Interviewer: The target is a DUF3782 domain-containing protein from Moorena: MTDSITLDDFYKLFQESERQRQETERILRESLERSRHEFQQNLAESRAEFDRRAAEADRRLARVEAIAAQTNQAVNALTSRWGNFVENLVAPAVVRLFQERGILVTAIFQRVKARAGSQNLEIDILAVNTNVAVAVEVKSRLTQKNLRQFLTNLEQFKTIMPHYKNYRLYGAVAAIEIDGDVDKFAYNQGLFVIQQAGESVLISNAPDFEPRAW

The starting design is a 91-residue minibinder: MSKKDKETLKEFDEILDFIEKLFDGEEDPDKEKLIAAVNIILNTKDRKVLIKIYEKVKKLFKKLKKKATKENKDVFNFVKLLYKKAKALLE

Structure prediction before any mutation:
């Protein structure tokens, strides 16, 4: 009677099968819990790395923005006095200033550029009427060197722009700063000198000054 | 070095030449050129190119320091600022 399965034998086999199933479930739960812990750990490490990279990028941006602000402020400090002198003081006053001296110019042109062959001419302000012109050089700082260059430009003016060959041409320099006695050299060369006086500009030449014609 | 980087360095040399002439009284202030100098320093991402820019500014700074007067102090201080900021960006 060795091949018969009793109810007791079947119950024992069932109990052993349940025990094995329960052990398998335990192993799987422990494996899944370990996998979830490792995933959460990897996720936390990934978030920490992202946060470090984001913070580094923020610090670099803030540094660049601070540098940009400081340098823009320095650019504005350098350029604001110059821009005000050219646009708000000299250019609007040129017609009045020369009319007060009996030079009856009525219109201005700014940034006049001309070329004749290899020769170039640039005039900051050209004030004109039918038969008279005043070439005005505007400098932040008037030096001996740039005044001599302007005199050379005046000598070449009618050659490069022959339309003006029959005009009476005068020269003027306007400056914020003037080196040493360069204003006196300009007077001796027959140039008008325009300087800032408070919130306006004036011709600083003596009232009896006799301008040179080019 | 790329063709773009060579063009940037050439533009920067021209701007530094303008700044030296501004210091000497041969040029007048030009906001766009001064801003361009700043933008080149801030926008150069290649470290090798930024080192070259820094060396160019350092050379000009040392040259102008010897010649600084009351009349050109603002230009000198601008070059000093460019020098310090290029140095800070490399560190």
């Amino acid at each position: 009677m060795t091949d018969s399965i009793t109810l007791d034998d079947f119950y024992k086999l069932f109990q052993e099968s349940e025990r094995q199933r329960q052990e398998t479930e335990r192993i799987l739960r422990e494996s899944l819990e370990r996998s979830r812990h490792e995933f959460q750990q990897n996720l936390a490490e990934s978030r920490a790395e992202f946060d470090r990279r984001a913070a580094e990028a923020d610090r670099r941006l803030a540094r660049v923005e601070a540098i940009a602000a400081q340098t823009n402020q320095a650019v504005n400090a350098l350029t604001s006095r110059w821009g005000n002198f050219v646009e708000n003081l000299v250019a609007p006053a040129v017609v009045r200033l020369f009319q007060e001296r009996g030079i009856l110019v009525t219109a201005i042109f700014q940034r006049v550029k001309a070329r004749a062959g290899s020769q170039n001419l640039e005039i900051d302000i050209l004030a004109v009427n039918t038969n008279v012109a005043v070439a005005v050089e505007v400098k932040s700082r008037l030096t001996q060197k740039n005044l001599r260059q302007f005199l050379t430009n005046l000598e070449q003016f009618k050659t490069i722009m022959p339309h003006y060959k029959n005009y009476r041409l005068y020269g003027a320099v306007a400056a914020i700063e003037i080196d040493g006695d360069v204003d006196k050299f300009a007077y001796n060369q027959g140039l008008f000198v325009i300087q800032q006086a408070g919130e306006s500009v004036l011709i600083s030449n003596a009232p009896d000054f006799e301008p040179r014609a080019w | 070095m790329s063709k773009k980087d060579k063009e940037t360095l050439k533009e920067f040399d021209e701007i530094l030449d303008f700044i030296e002439k501004l210091f000497d009284g041969e040029e007048d202030p030009d906001k766009e050129k001064l801003i361009a100098a700043v933008n080149i320093i801030l926008n150069t991402k290649d470290r090798k190119v930024l080192i070259k820019i820094y060396e160019k500014v350092k050379k000009l700074f040392k040259k102008l320091k010897k010649k600084a007067t009351k009349e050109n102090k603002d230009v000198f201080n601008f070059v000093k600022l460019l020098y310090k900021k290029a140095k800070a960006l490399l560190e």

Where do they meet?

Designer: The binder's second and fourth helices lie along a target helix, covering I67, T71, V75 and L78. The loop after the binder's first helix reaches target W82, K139, S140, K145 and N146. Every structure and outcome here is a computed view of that interface, with no laboratory measurement behind it. Each mutant is compared with the reference, meaning the best design so far.

Interviewer: Take D28L with V38E. Binder D28, in that loop, forms a salt bridge with target K139, hydrogen-bonds to S140 and touches W82. Binder V38, in the second helix, rests on target T71. What happens?

Designer: Predicted binding is far weaker, and the binder has no reliable placement. Leucine cannot make aspartate's polar bonds, which is a likely cost, though V38E may contribute too.

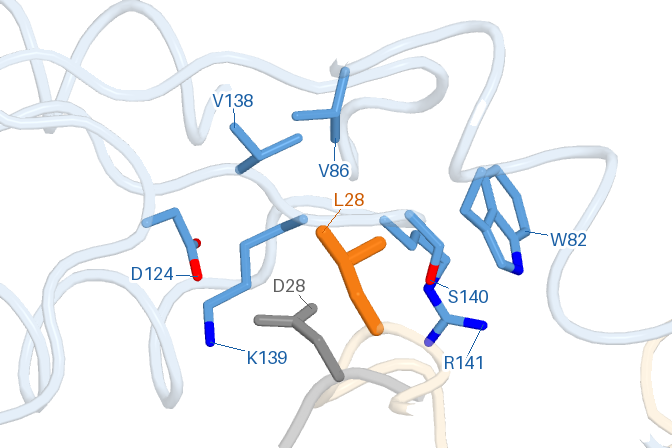
Binder D28L near target W82, K139 and S140, with the old side chain gray, the new one orange and target residues blue. Here and below, any dashes link polar atoms that lie close in one sampled model; the text counts only contacts that most of the models share.

Interviewer: What about G25D with N72Y, both in binder loops? The backbone of G25 hydrogen-bonds to target N146, while binder N72 only grazes target R141.

Designer: The pair makes predicted binding much weaker, leaving no trustworthy contacts to read. Glycine allows backbone shapes that other residues resist, so the loop may need it, but the two edits cannot be separated here.

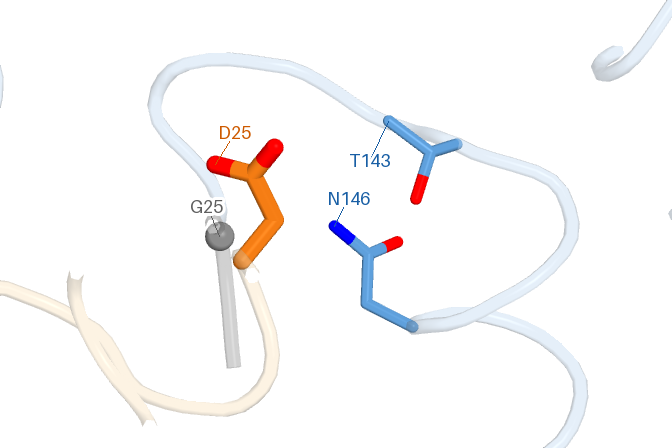
Binder G25D beside target T143 and N146.

Interviewer: In the binder's second helix, L34 sits against target V75 and L78. How does L34Y fare?

Designer: Predicted binding is weaker, and the binder's position becomes uncertain. My inference is that this greasy patch fits leucine better than a larger ring with a polar tip.

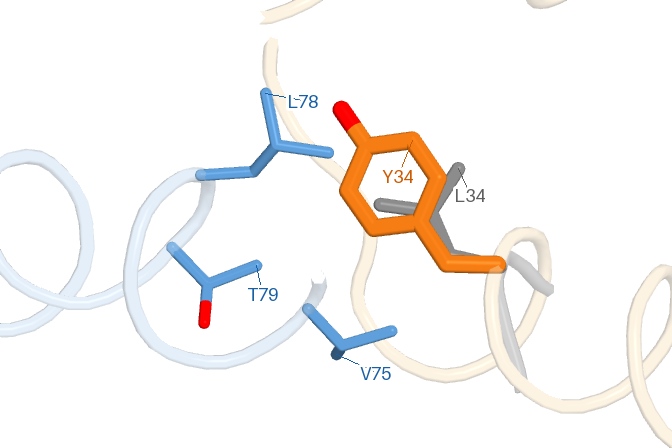
Binder L34Y with target V75, L78 and T79.

Interviewer: Now G25Q, P29L and V38H together. G25 bonds to target N146, V38 touches target T71, and the loop residue P29 nestles against target T79, W82 and S140.

Designer: This mutant is predicted to bind far more weakly, with no dependable arrangement of the complex. Losing both glycine's freedom and proline's rigidity could reshape the loop, although no single edit can be blamed.

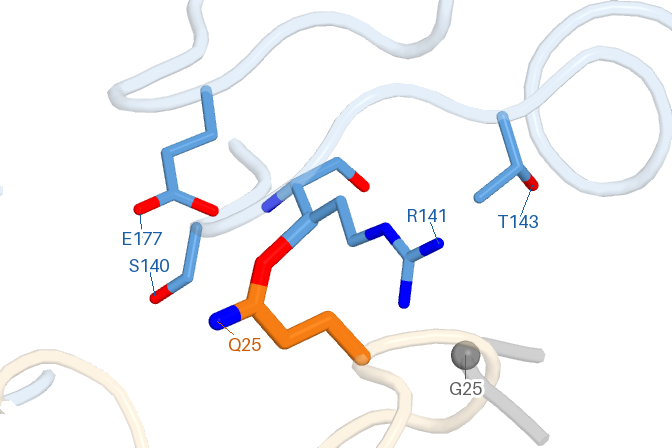
Binder G25Q near target S140, R141, T143 and E177.

Interviewer: And G25S with P29I, replacing the same two loop residues while leaving binder V38 alone?

Designer: Again, predicted binding is much weaker and the placement unclear. The loop edits are enough by themselves this time, which suggests that the glycine, the proline or both help present the loop to the target.

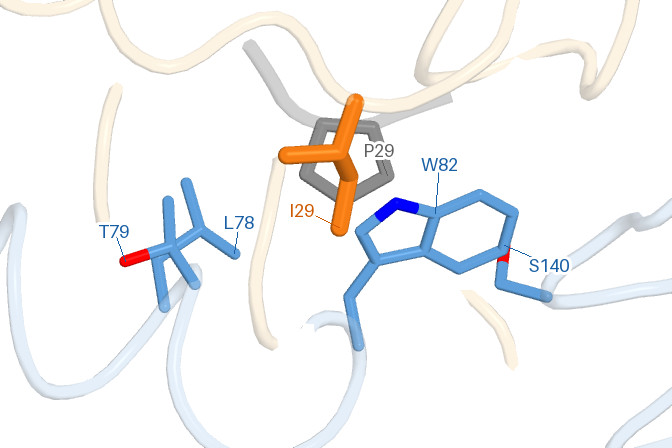
Binder P29I among target L78, T79, W82 and S140.

Interviewer: What does D28T do alone, at the aspartate that bonds to target K139 and S140?

Designer: It leaves predicted binding far weaker, without a convincing bound structure. Threonine can hydrogen-bond, but it is uncharged and branches close to the backbone. Aspartate's charge and shape probably both suit this spot beside a lysine.

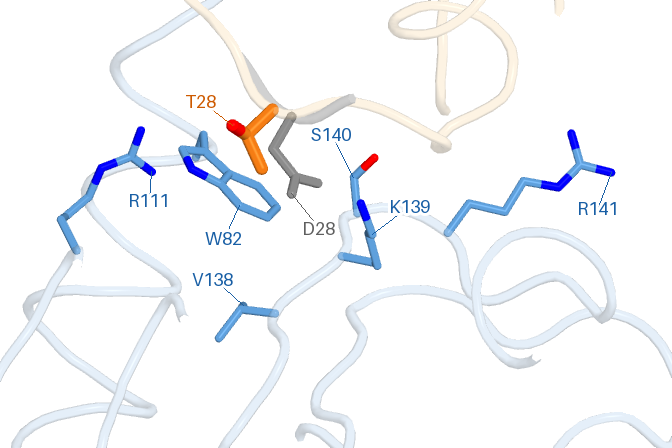
Binder D28T with target W82, K139, S140 and R141.

Interviewer: At the binder's tail end, E91 just brushes target R63. What comes of E91F?

Designer: Predicted binding is about the same. The phenylalanine finds no lasting partner, so it presumably has little to offer there. Elsewhere, binder E71 comes against target R141. The starting design remains the reference.

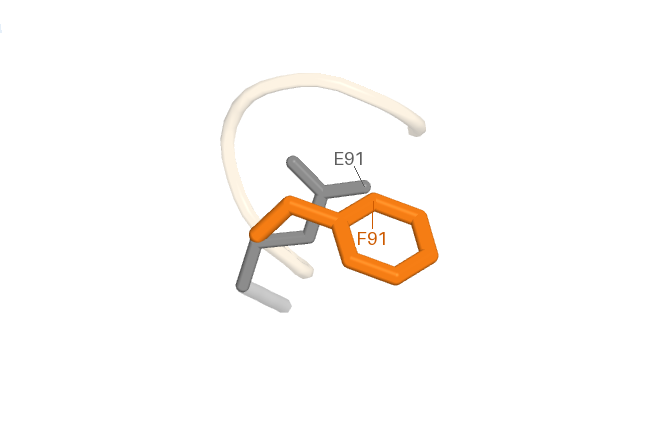
Binder E91F, with no target residue close enough to be drawn.

Interviewer: How about V38K, replacing the valine that rests on target T71?

Designer: There is little change in predicted binding, so the edit is not kept. Lysine still touches target T71 and adds a hydrogen bond to target N72, while binder I35 loses contact with target V75. Lysine's hydrocarbon stem may stand in for valine, with the gains and losses roughly cancelling.

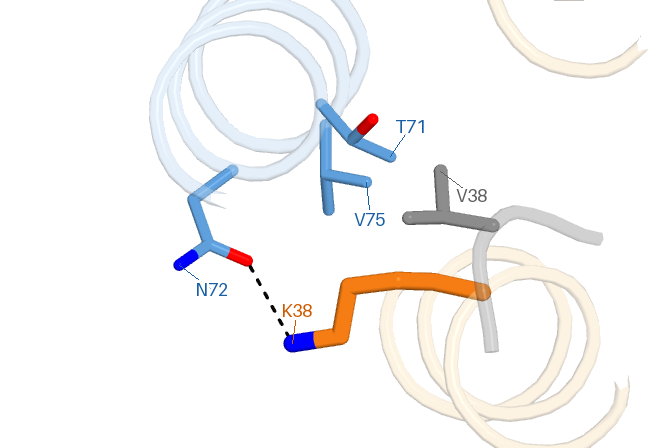
Binder V38K beside target T71, N72 and V75.

Interviewer: Consider L81Y with K85S, in the binder's fourth helix. L81 touches target T71, and K85 lies on target I67 and hydrogen-bonds to Q70.

Designer: Predicted binding is stronger, and this mutant becomes the reference. The tyrosine lies against target Q70 and A74 and hydrogen-bonds to T71 and the backbone of I67. The serine keeps contact with target I67, and binder L89 gains a backbone hydrogen bond to target R60. The benefit could come from the tyrosine's contacts or from removing a charge beside a hydrophobic residue.

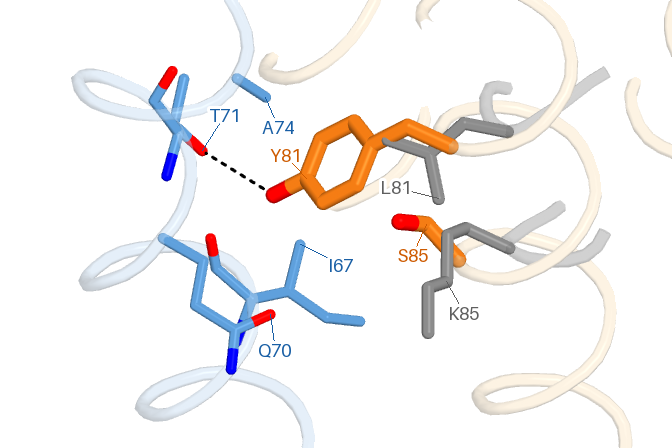
Binder L81Y and K85S facing target I67, Q70, T71 and A74.

Interviewer: From there, what about D24E, N72Y and Y81K? D24, in the first helix, skims target R141 and T143. Binder N72 also skims R141, and Y81 makes the contacts you just described.

Designer: Predicted binding holds about level, and the reference stays. Binder E24 remains peripheral, while Y72 hydrogen-bonds to target S140 and leans on R141. Binder K81 touches target Q70 and T71 without the tyrosine's hydrogen bonds. These effects may offset each other. Since N72Y is tolerated here, G25D looks the likelier cause of the earlier drop.

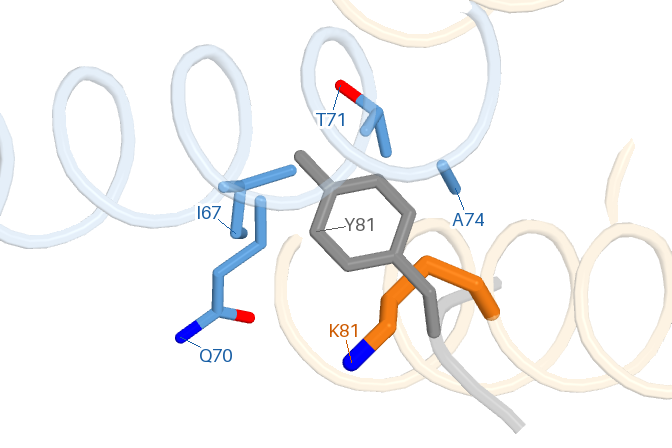
Binder Y81K with target I67, Q70, T71 and A74.

Interviewer: Another mutant combines D30N, I35Q and S85L. Binder D30, in the loop, has no consistent partner. I35, in the second helix, touches target V75, and S85 touches target I67.

Designer: Together they give stronger predicted binding, and all three carry forward. Binder L85 covers target I67 and A68, Q35 hydrogen-bonds to target N72, and N30 only grazes target T79. Binder K31 loses its hydrogen bond to target N76. Leucine plausibly suits the nonpolar patch and glutamine its polar partner, but their shares are unknown.

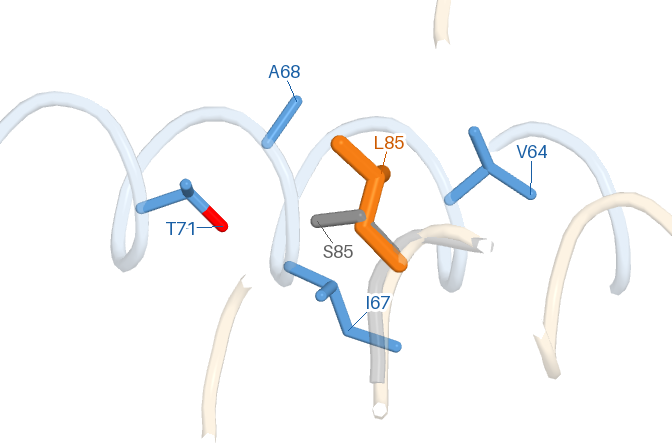
Binder S85L near target V64, I67, A68 and T71, with the old binder laid onto the new pose.

Interviewer: Y81L would restore the original residue. In this reference, the tyrosine lies against target Q70 and T71 without its earlier hydrogen bonds. What follows?

Designer: With leucine, predicted binding is stronger, making this the new reference. It touches the same two residues, while binder L42 gains contact with target A68 and binder N72 with target R141. Perhaps the smaller side chain lets the helices settle better alongside binder L85. The earlier gain may have owed more to K85S, though the surroundings have changed since.

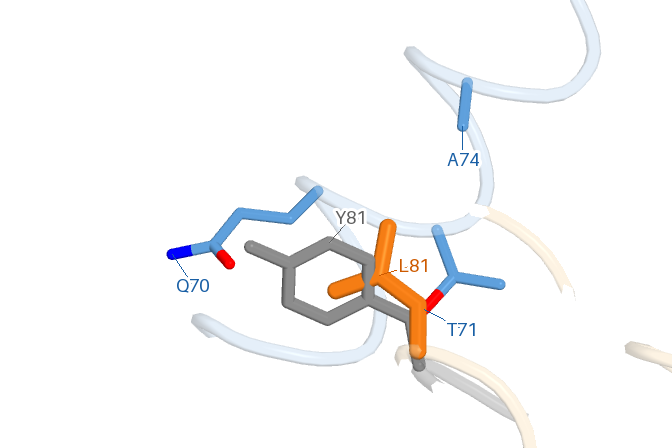
Binder Y81L against target Q70, T71 and A74.

Interviewer: Binder K31, in the second helix, now rests on target T79. What does K31H do?

Designer: Predicted binding is essentially unchanged, so lysine stays. Histidine keeps the contact with target T79, adds V75 and hydrogen-bonds to N76. The contacts do not explain why those additions bring no benefit.

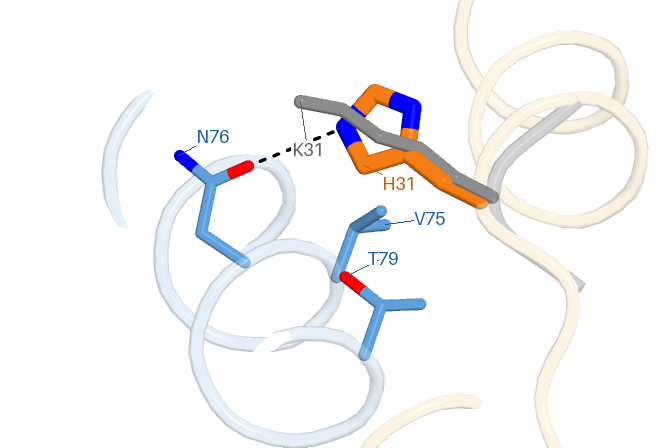
Binder K31H beside target V75, N76 and T79.

Interviewer: And P29N, K31G and E91Q? P29 sits against target T79, W82 and S140, K31 touches target T79, and E91 now has a salt bridge to target R63.

Designer: Much weaker binding is predicted. Binder N29 touches target W82 and bonds to the backbone of L78, G31 hardly reaches the target, and Q91 hydrogen-bonds to target R63 in place of the salt bridge. Binder D28 also loses a hydrogen bond to target S140. That fits the idea that proline positions the loop, but glycine could also loosen the helix, and the lost charge may matter.

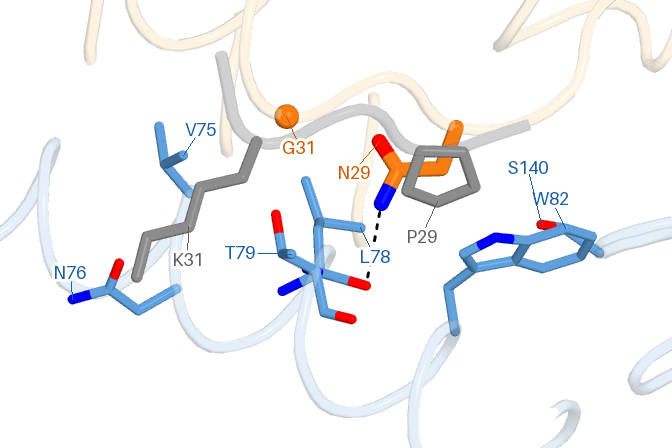
Binder P29N and K31G near target V75, L78, T79, W82 and S140.

Interviewer: The binder's own V75, in its fourth helix, makes only glancing contact with target L78. How does V75L compare?

Designer: Predicted binding comes out weaker, and valine stays. Leucine still scarcely meets target L78. Binder F78 gains contact with target A74, but binder E71 loses target R141 and E177. The extra bulk may shift the neighbouring binder loop.

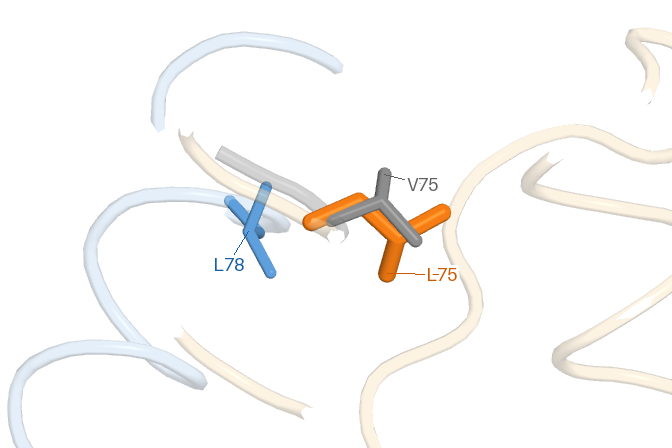
Binder V75L near target L78.

Interviewer: Which design is best overall?

Designer: The one carrying D30N, I35Q and K85L relative to the start, with position 81 back at leucine. Its predicted binding is far stronger than the starting design's, and its interface is modelled with confidence. Its sequence is: MSKKDKETLKEFDEILDFIEKLFDGEEDPNKEKLQAAVNIILNTKDRKVLIKIYEKVKKLFKKLKKKATKENKDVFNFVKLLYKLAKALLE

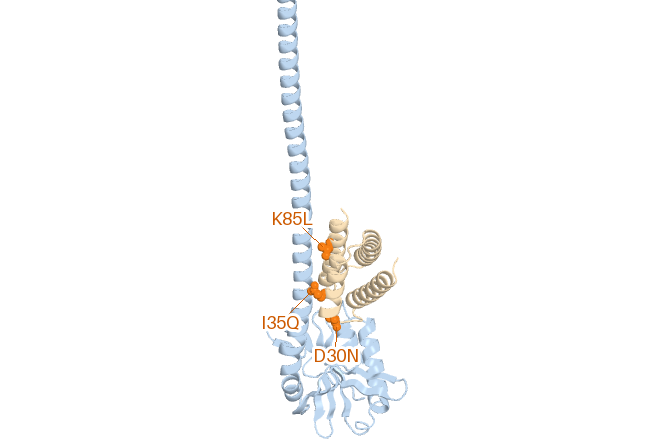
The whole final complex, with the target pale blue, the binder pale orange and side chains that differ from the start as orange spheres.

Interviewer: So what does this target want from a binder?

Designer: The predictions favor a binder loop that keeps G25, D28 and P29. The case is clearest for the aspartate, which pairs with target K139 and S140 and cannot be swapped even for threonine without a large cost. Every mutant lacking the glycine or proline also has far weaker predicted binding, though each carries several edits.

Along the target helix, they favor hydrophobic side chains of moderate size: binder L34 on target V75 and L78, binder L81 on target Q70 and T71, and binder L85 on target I67 and A68. Binder Q35 supplies a polar partner for target N72, although it and L85 are supported only as part of a group. Binder E26 and D74 form salt bridges with target K145 and R81, and binder F78 lies on the target helix, but none of these is varied.

Avoid disturbing the loop, putting tyrosine at binder position 34 or enlarging binder V75. Lysine at binder position 38 and histidine at 31 are tolerated, yet their extra hydrogen bonds bring no stronger predicted binding.